Biochemist: The target is the bacterial 16S rRNA methyltransferase RsmD: MRVITGTARGRKLVTPEGLDTRPTTDMVKESIFSIIQFEIMGARVLDLFAGSGQLGIEALSRGAQSADFVDSDRRAITAVRQNLDSTGFADRARVYPMEAQTYLSGAAGRYDIAFLDPPYHHGLAAQALPEVAKRMESSGVIVCETQRDEELPEEVGGFRLYRTYRYGKIMLHVYRGREEEEA

The starting design is a nanobody: QVQLQESGGGLVQPGSSLRLSCAASGFKSIGSKDHWVRQAPGKGPEWVSSIYSSSGSTNYATSVKGRFSISRDNPSKTLYLQMNSLRPEDSAVYYCARLVDLLIGGKLIPELYRGQGTQVTVSS

Computed backbone of the complex, before any changes:
């Protein structure tokens, strides 16, 4: 897999050794970044269930300010760190080798963009969504990838399901904050 | 017609200060997030700073942190960039940008507006 565009365009990314991770196709990744194109510049990004870190790294390449990568699997963390070094983004990234729920319970920061791409486990996306929403700027966007048959809530915290996109067996769920009115 | 218009650029010596302004008109609200972005000749756009409407939080590119300060006057909807200790590498056209969520057909659709830019040149 590789970075599609931006300052690290064309750089190759390694995948976690021996880990059964499905890399997001270039078509799906291009679609994600087209959907969120206006939110990328200067964004603080969370890549929850990071895997190779391809989504957070693509965001950095396209002008995000920073990205936090969270994964409990040591092989994923090794791949993320290697990919951050090879792309030159290590100084704009933080890597947290821990479970998503553990990270979220202690997280103090706010994010503009969050990627949730959990492995095939029952309820991981739905379980994480409420805690992720608490860590989002009200103008933020949450992109959650699931298998076709998984249902996610219409609303979670101050966020609501904006749109669902289908790519074969993959579903992308995009959550956005409610409209803010000036007081 | 929504519009953003930058002003306050100019030619200055290294170490000088400048204050850029971004006047906004036609916007229904102050938006969700405002940015300063710059572009030097022959280079792509570079994000400089952001300010968030709801929290008032600010963020800066590493290259300007400690020297630049973004602020916003919500009543006038004016965005500012105070630039101190200017360096030759800060020379660029500076643009303000505003991210708003537009309500179109019952859906919130994000839209990014950008001004025409103001030239900043730092030269001895």
């Amino acid at each position: 897999m590789r970075v599609i565009t931006g300052t690290a365009r064309g750089r190759k990314l390694v995948t976690p050794e021996g880990l059964d991770t499905r890399p997001t196709t270039d078509m799906v990744k291009e679609s994600i970044f087209s959907i969120i194109q206006f939110e990328i510049m200067g964004a603080r990004v969370l890549d929850l269930f990071a895997g190779s870190g391809q989504l957070g790294i693509e965001a950095l390449s396209r002008g995000a300010q920073s990205a936090d990568f969270v994964d409990s699997d040591r092989r994923a963390i090794t791949a993320v760190r290697q990919n951050l070094d090879s792309t030159g983004f290590a100084d704009r990234a933080r890597v947290y080798p821990m479970e998503a729920q553990t990270y979220l319970s202690g997280a103090a920061g706010r994010y503009d963009i969050a990627f949730l791409d959990p492995p095939y486990h029952h309820g991981l996306a739905a379980q994480a969504l409420p805690e992720v929403a608490k860590r989002m700027e009200s103008s933020g966007v949450i992109v959650c990838e699931t298998q076709r048959d998984e249902e996610l809530p219409e609303e979670v915290g101050g966020f609501r399901l904006y749109r669902t996109y289908r790519y074969g067996k993959i579903m992308l769920h995009v959550y956005r904050g409610r409209e803010e009115e000036e007081a | 017609q929504v519009q953003l218009q930058e002003s306050g650029g100019g030619l200055v010596q290294p170490g000088s200060s400048l204050r850029l302004s971004c006047a906004a008109s036609g916007f229904k609200s102050i938006g969700s997030k405002d940015h300063w972005v710059r572009q030097a000749p022959g280079k792509g756009p570079e994000w400089v700073s952001s300010i968030y409407s709801s929290s008032g939080s600010t963020n800066y590119a590493t290259s300007v942190k400690g020297r630049f300060s973004i602020s916003r006057d919500n009543p006038s909807k004016t965005l500012y960039l105070q630039m101190n200790s200017l360096r030759p590498e800060d020379s660029a056209v500076y643009y303000c940008a505003r991210l708003v969520d537009l309500l179109i057909g019952g859906k919130l659709i994000p839209e990014l507006y950008r001004g025409q830019g103001t030239q900043v040149t730092v030269s001895s």

How does it sit?

Structural biologist: Every structure and effect here is computed, and none comes from a binding measurement. Numbering runs sequentially along each chain, not by an antibody scheme. The binder's CDR1 and CDR2 meet the target around Asp112, framework Trp47 rests against target Met41, Gly42 and Gln65, and CDR3 covers target Phe38 and the stretch around Arg176.

Biochemist: In CDR2, Tyr52 hydrogen-bonds to target Arg44 and Asp112 and lies against Glu137. Does changing tyrosine 52 to tryptophan improve binding?

Structural biologist: No, it is predicted to bind far worse. No reliable pose emerges, perhaps because the larger ring fits poorly and lacks tyrosine's hydroxyl.

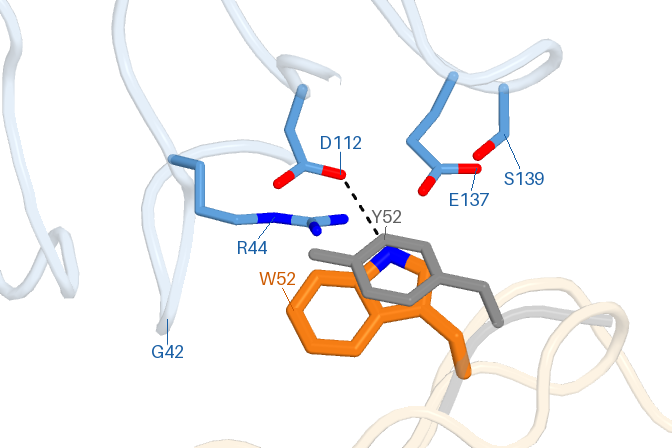
Tyrosine 52 to tryptophan near target Arg44, Asp112 and Glu137, with the old side chain gray, the new one orange and target residues blue. These views use one predicted model apiece and draw its polar contacts as dashes; the text goes by what most predictions agree on, which may be fewer bonds.

Biochemist: CDR3's Pro110 rests against target Arg176. How does proline 110 to phenylalanine affect complex formation?

Structural biologist: It is predicted to be strongly disfavoured, and the binder's placement becomes uncertain. Proline's compact, rigid ring may shape the loop for this surface.

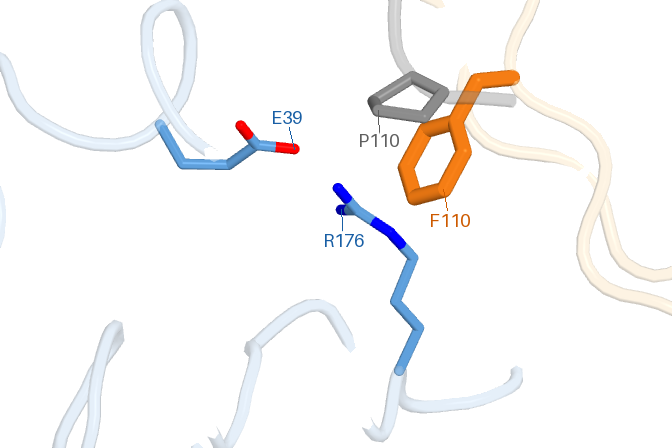
Proline 110 to phenylalanine, with target Glu39 and Arg176.

Biochemist: Ser55 in CDR2 only grazes target Glu137. Does serine 55 to glycine help or hurt?

Structural biologist: It hurts predicted binding, leaving no clear docking arrangement. Such a faint contact hardly explains that, though glycine might loosen the loop.

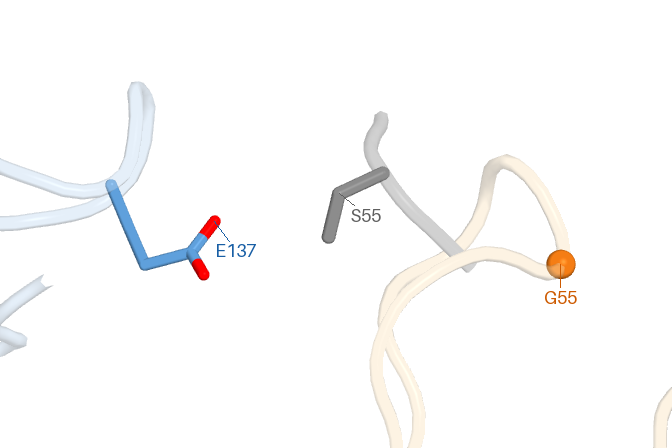
Serine 55 to glycine, overlaid on the earlier pose beside target Glu137.

Biochemist: CDR1's Lys33 forms a salt bridge with target Asp112. Does lysine 33 to leucine give stronger binding than the start?

Structural biologist: No, modelled binding weakens sharply, without a dependable pose. The likely cause is that leucine cannot pair with the aspartate's charge.

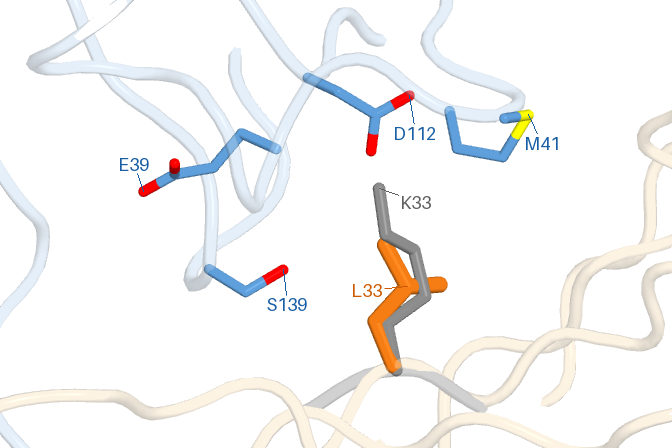
Lysine 33 to leucine, overlaid on the earlier pose near target Glu39 and Asp112.

Biochemist: Back at the binder's light contact with target Glu137, what happens with serine 55 to leucine?

Structural biologist: Binding likely goes down, and the binder finds no convincing position. The contacts offer no clear reason.

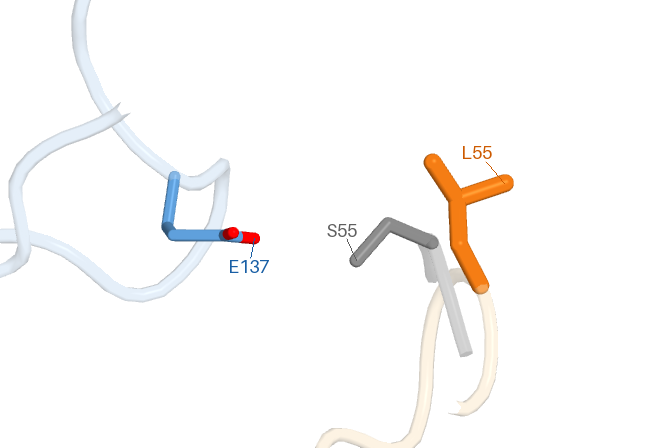
Serine 55 to leucine, with target Glu137.

Biochemist: At the salt bridge to target Asp112, does lysine 33 to arginine make it bind better?

Structural biologist: Yes, predicted binding goes up, and this becomes the working design. Arg33 keeps the bridge, packs against Asp112, and hydrogen-bonds to the target's Glu39 backbone and Ser139 backbone and side chain. Binder Val37 also gains contact with target Met41. Arginine's broad guanidinium group probably helps by reaching several partners with the same charge.

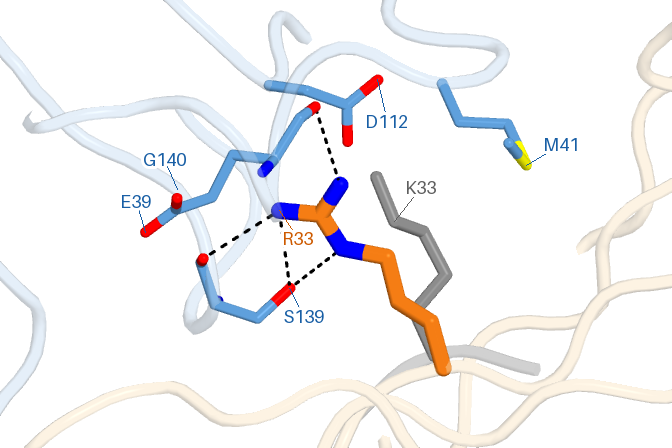
Lysine 33 to arginine, with target Glu39, Asp112 and Ser139.

Biochemist: With Arg33 now linking target Asp112, Glu39 and Ser139, what does arginine 33 to serine do to complex formation?

Structural biologist: The prediction strongly disfavours it and gives no trustworthy pose. Serine is uncharged and presumably too short to reach those partners.

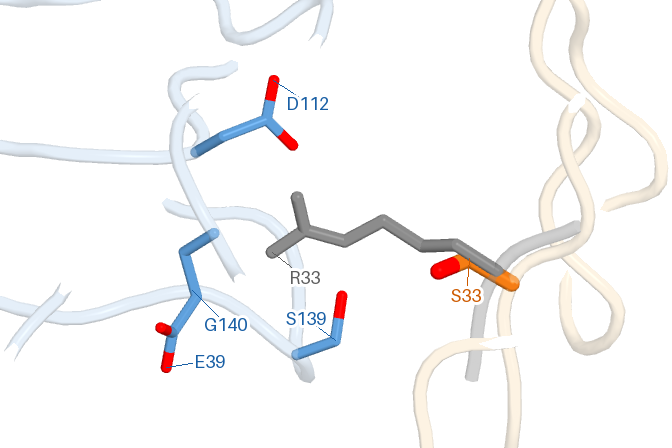
Arginine 33 to serine, overlaid on the earlier pose near target Glu39, Asp112 and Ser139.

Biochemist: In the working design, Ser55 has no consistent target contact. Does serine 55 to methionine help or hurt?

Structural biologist: Neither, by prediction, so serine stays. Methionine finds no lasting partner either, which may be why little changes, although binder Arg33 now leans on target Glu39.

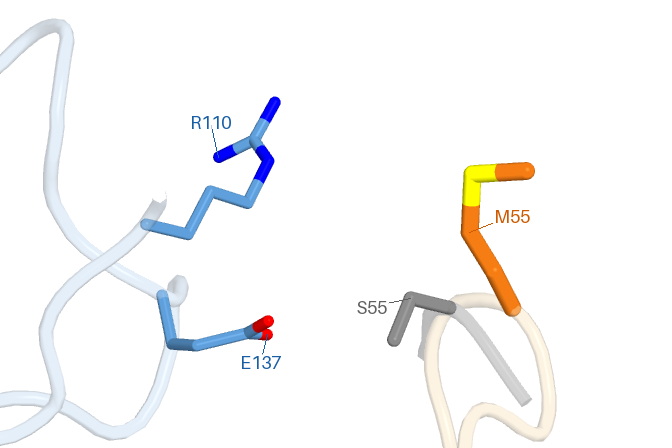
Serine 55 to methionine, with target Arg110 and Glu137.

Biochemist: CDR3's Lys107 sits near target Arg163, also positive. Does lysine 107 to glutamate bind more strongly than the working design?

Structural biologist: Yes, stronger binding is predicted, and the mutation is kept. Glu107 forms a salt bridge with Arg163, while binder Asn59 stops packing against target Gln65. Turning repulsion into attraction probably explains the gain.

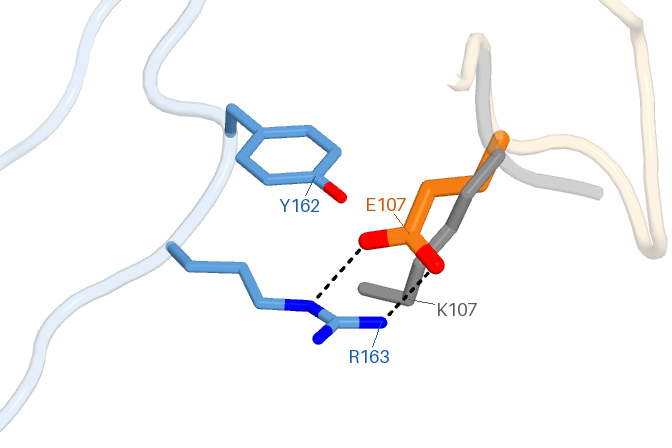
Lysine 107 to glutamate, with target Tyr162 and Arg163.

Biochemist: Leu112 in CDR3 nestles against target Phe38 and Met41. What happens with leucine 112 to phenylalanine?

Structural biologist: Binding is expected to fall steeply. The ring still meets Phe38 but loses Met41, and the binder shifts. Its Leu108 and Ile109 pick up target Gly177 and Tyr162, but its Arg33 and Asn59 lose hydrogen bonds to target Ser139 and Gln65, respectively. The ring seems too bulky for the original fit.

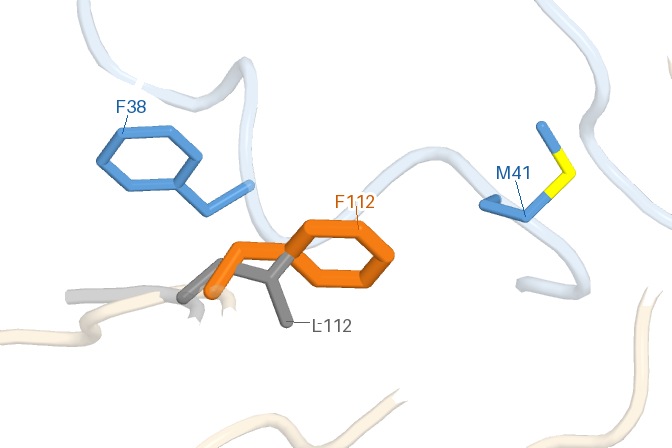
Leucine 112 to phenylalanine, with target Phe38 and Met41.

Biochemist: CDR1's Ser32 just brushes target Ser139. Does serine 32 to glycine improve binding?

Structural biologist: Yes, computed binding goes up, and glycine joins the working design. Its own contact stays marginal, but binder Phe27 now lies against target Glu181, and binder Ser29 hydrogen-bonds to that glutamate through backbone and side chain. The binder gives up hydrogen bonds from Arg33 to target Ser139 and from Asn59 to target Gln65. Glycine's flexibility may let CDR1 settle against the target's acidic tail.

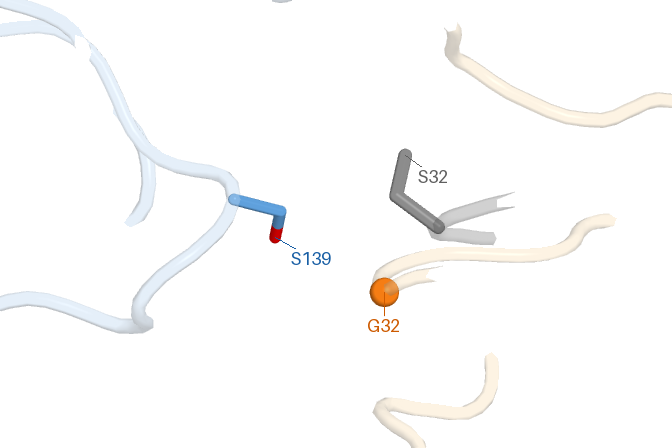
Serine 32 to glycine, with target Ser139.

Biochemist: Leu102 in CDR3 skims target Glu181 and Glu182. How does leucine 102 to histidine affect complex formation?

Structural biologist: It is predicted to be heavily disfavoured. Histidine makes no stable contact, and binder Phe27 and Ser29 lose their hold on target Glu181. Leucine may support that arrangement indirectly.

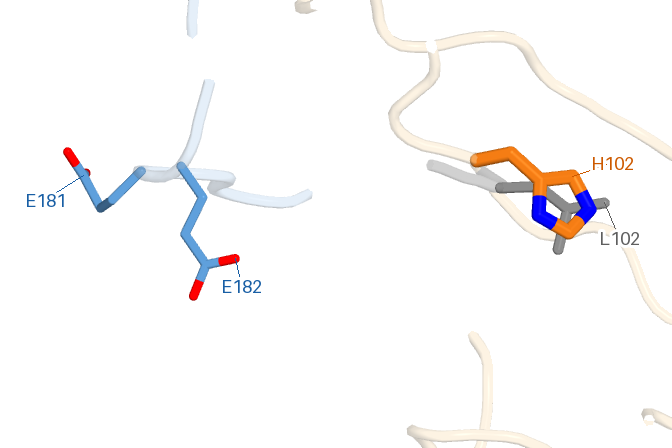
Leucine 102 to histidine, with target Glu181 and Glu182.

Biochemist: Binder Tyr52 still hydrogen-bonds to target Arg44 and Asp112. Does tyrosine 52 to phenylalanine help or hurt?

Structural biologist: It hurts badly in the prediction, with no well-defined pose. This step removes only the hydroxyl, suggesting that those hydrogen bonds are central.

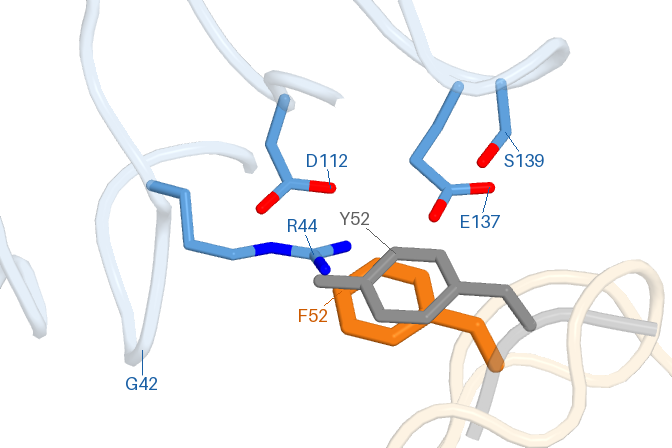
Tyrosine 52 to phenylalanine, with target Arg44, Asp112 and Glu137.

Biochemist: CDR3's Asp101 packs and forms a salt bridge with target Arg178, and shares a backbone hydrogen bond with target Glu181. Does aspartate 101 to tyrosine strengthen binding?

Structural biologist: No, predicted binding roughly matches the working design, so aspartate stays. Tyrosine keeps the backbone bond, rests against target Glu39 and Arg176, and hydrogen-bonds to Glu39 and the target's Ser139 backbone. Both it and binder Leu99 lose contact with Arg178, so gains and losses plausibly cancel.

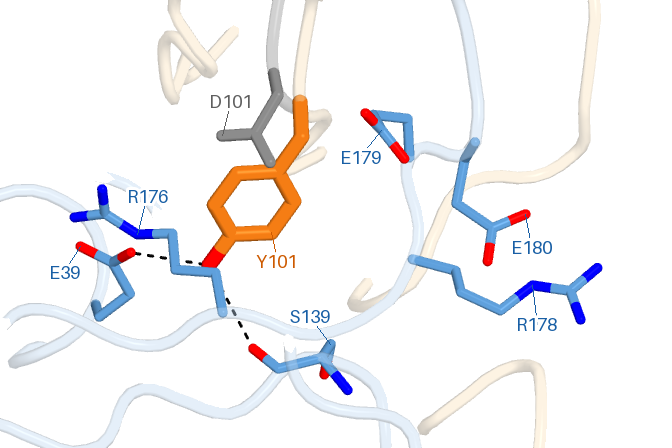
Aspartate 101 to tyrosine, with target Glu39, Ser139, Arg176 and Arg178.

Biochemist: Binder Arg33 currently bridges to target Asp112 and bonds to the backbones of target Glu39 and Met41. What happens with arginine 33 to glutamine?

Structural biologist: Binding likely drops a long way, and no credible pose is predicted. Glutamine can donate hydrogen bonds, but that apparently cannot replace arginine's charge and reach.

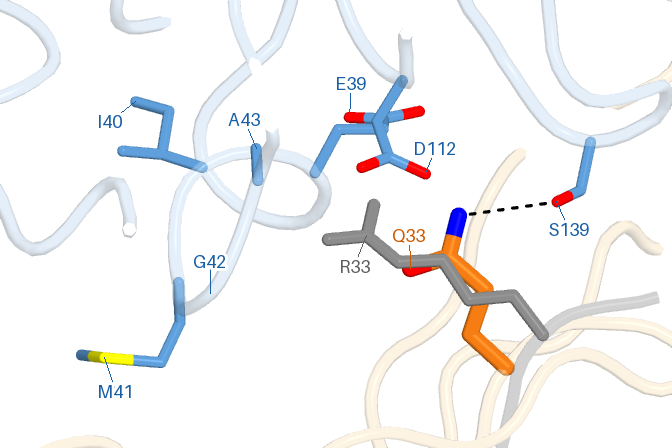
Arginine 33 to glutamine, with target Glu39, Met41 and Asp112.

Biochemist: Starting from those same contacts, does arginine 33 to tyrosine bind better?

Structural biologist: No, it is predicted to bind far worse, with its placement unresolved. A neutral ring presumably leaves target Asp112 without its charge partner.

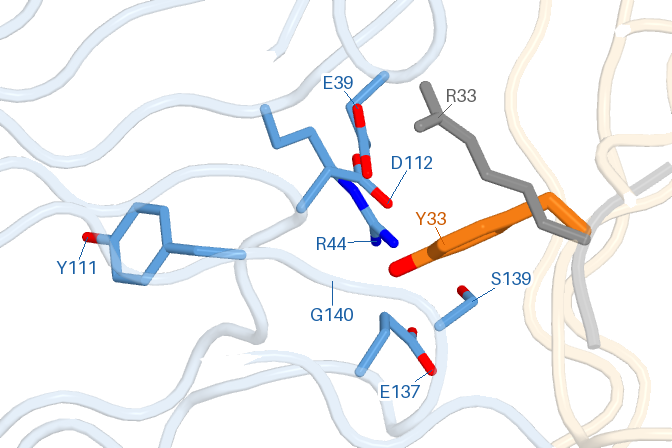
Arginine 33 to tyrosine, overlaid on the earlier pose near target Glu39, Asp112 and Ser139.

Biochemist: Which design comes out best?

Structural biologist: The one combining lysine 33 to arginine, lysine 107 to glutamate and serine 32 to glycine. It is predicted to bind far better than the start, with a confidently modelled interface.

Its sequence is: QVQLQESGGGLVQPGSSLRLSCAASGFKSIGGRDHWVRQAPGKGPEWVSSIYSSSGSTNYATSVKGRFSISRDNPSKTLYLQMNSLRPEDSAVYYCARLVDLLIGGELIPELYRGQGTQVTVSS

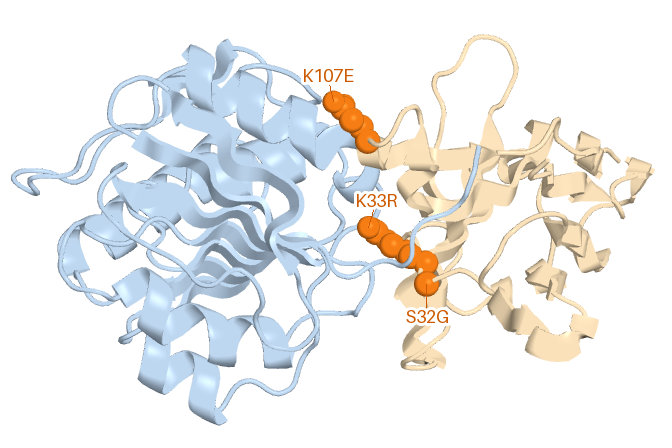
The whole final complex, with the target pale blue, the binder pale orange and side chains that differ from the start as orange spheres.

Biochemist: So what does this target want from a binder?

Structural biologist: The predictions favor two binder anchors at target Asp112: a long, positive side chain at 33, preferably arginine, and tyrosine with its hydroxyl at 52. In CDR3 they favor a negative charge at 107 facing target Arg163, proline at 110 against target Arg176, and leucine at 112 on target Phe38 and Met41. Binder Gly32 and Leu102 appear to help CDR1 engage target Glu181, despite touching little themselves.

They argue against neutral residues at binder position 33, other aromatic rings at 52, phenylalanine at 110 or 112, and histidine at 102. Position 101 accepts aspartate or tyrosine. At 55 nothing tried beats serine: glycine and leucine do worse in the starting design, while methionine is tolerated in the Arg33 design.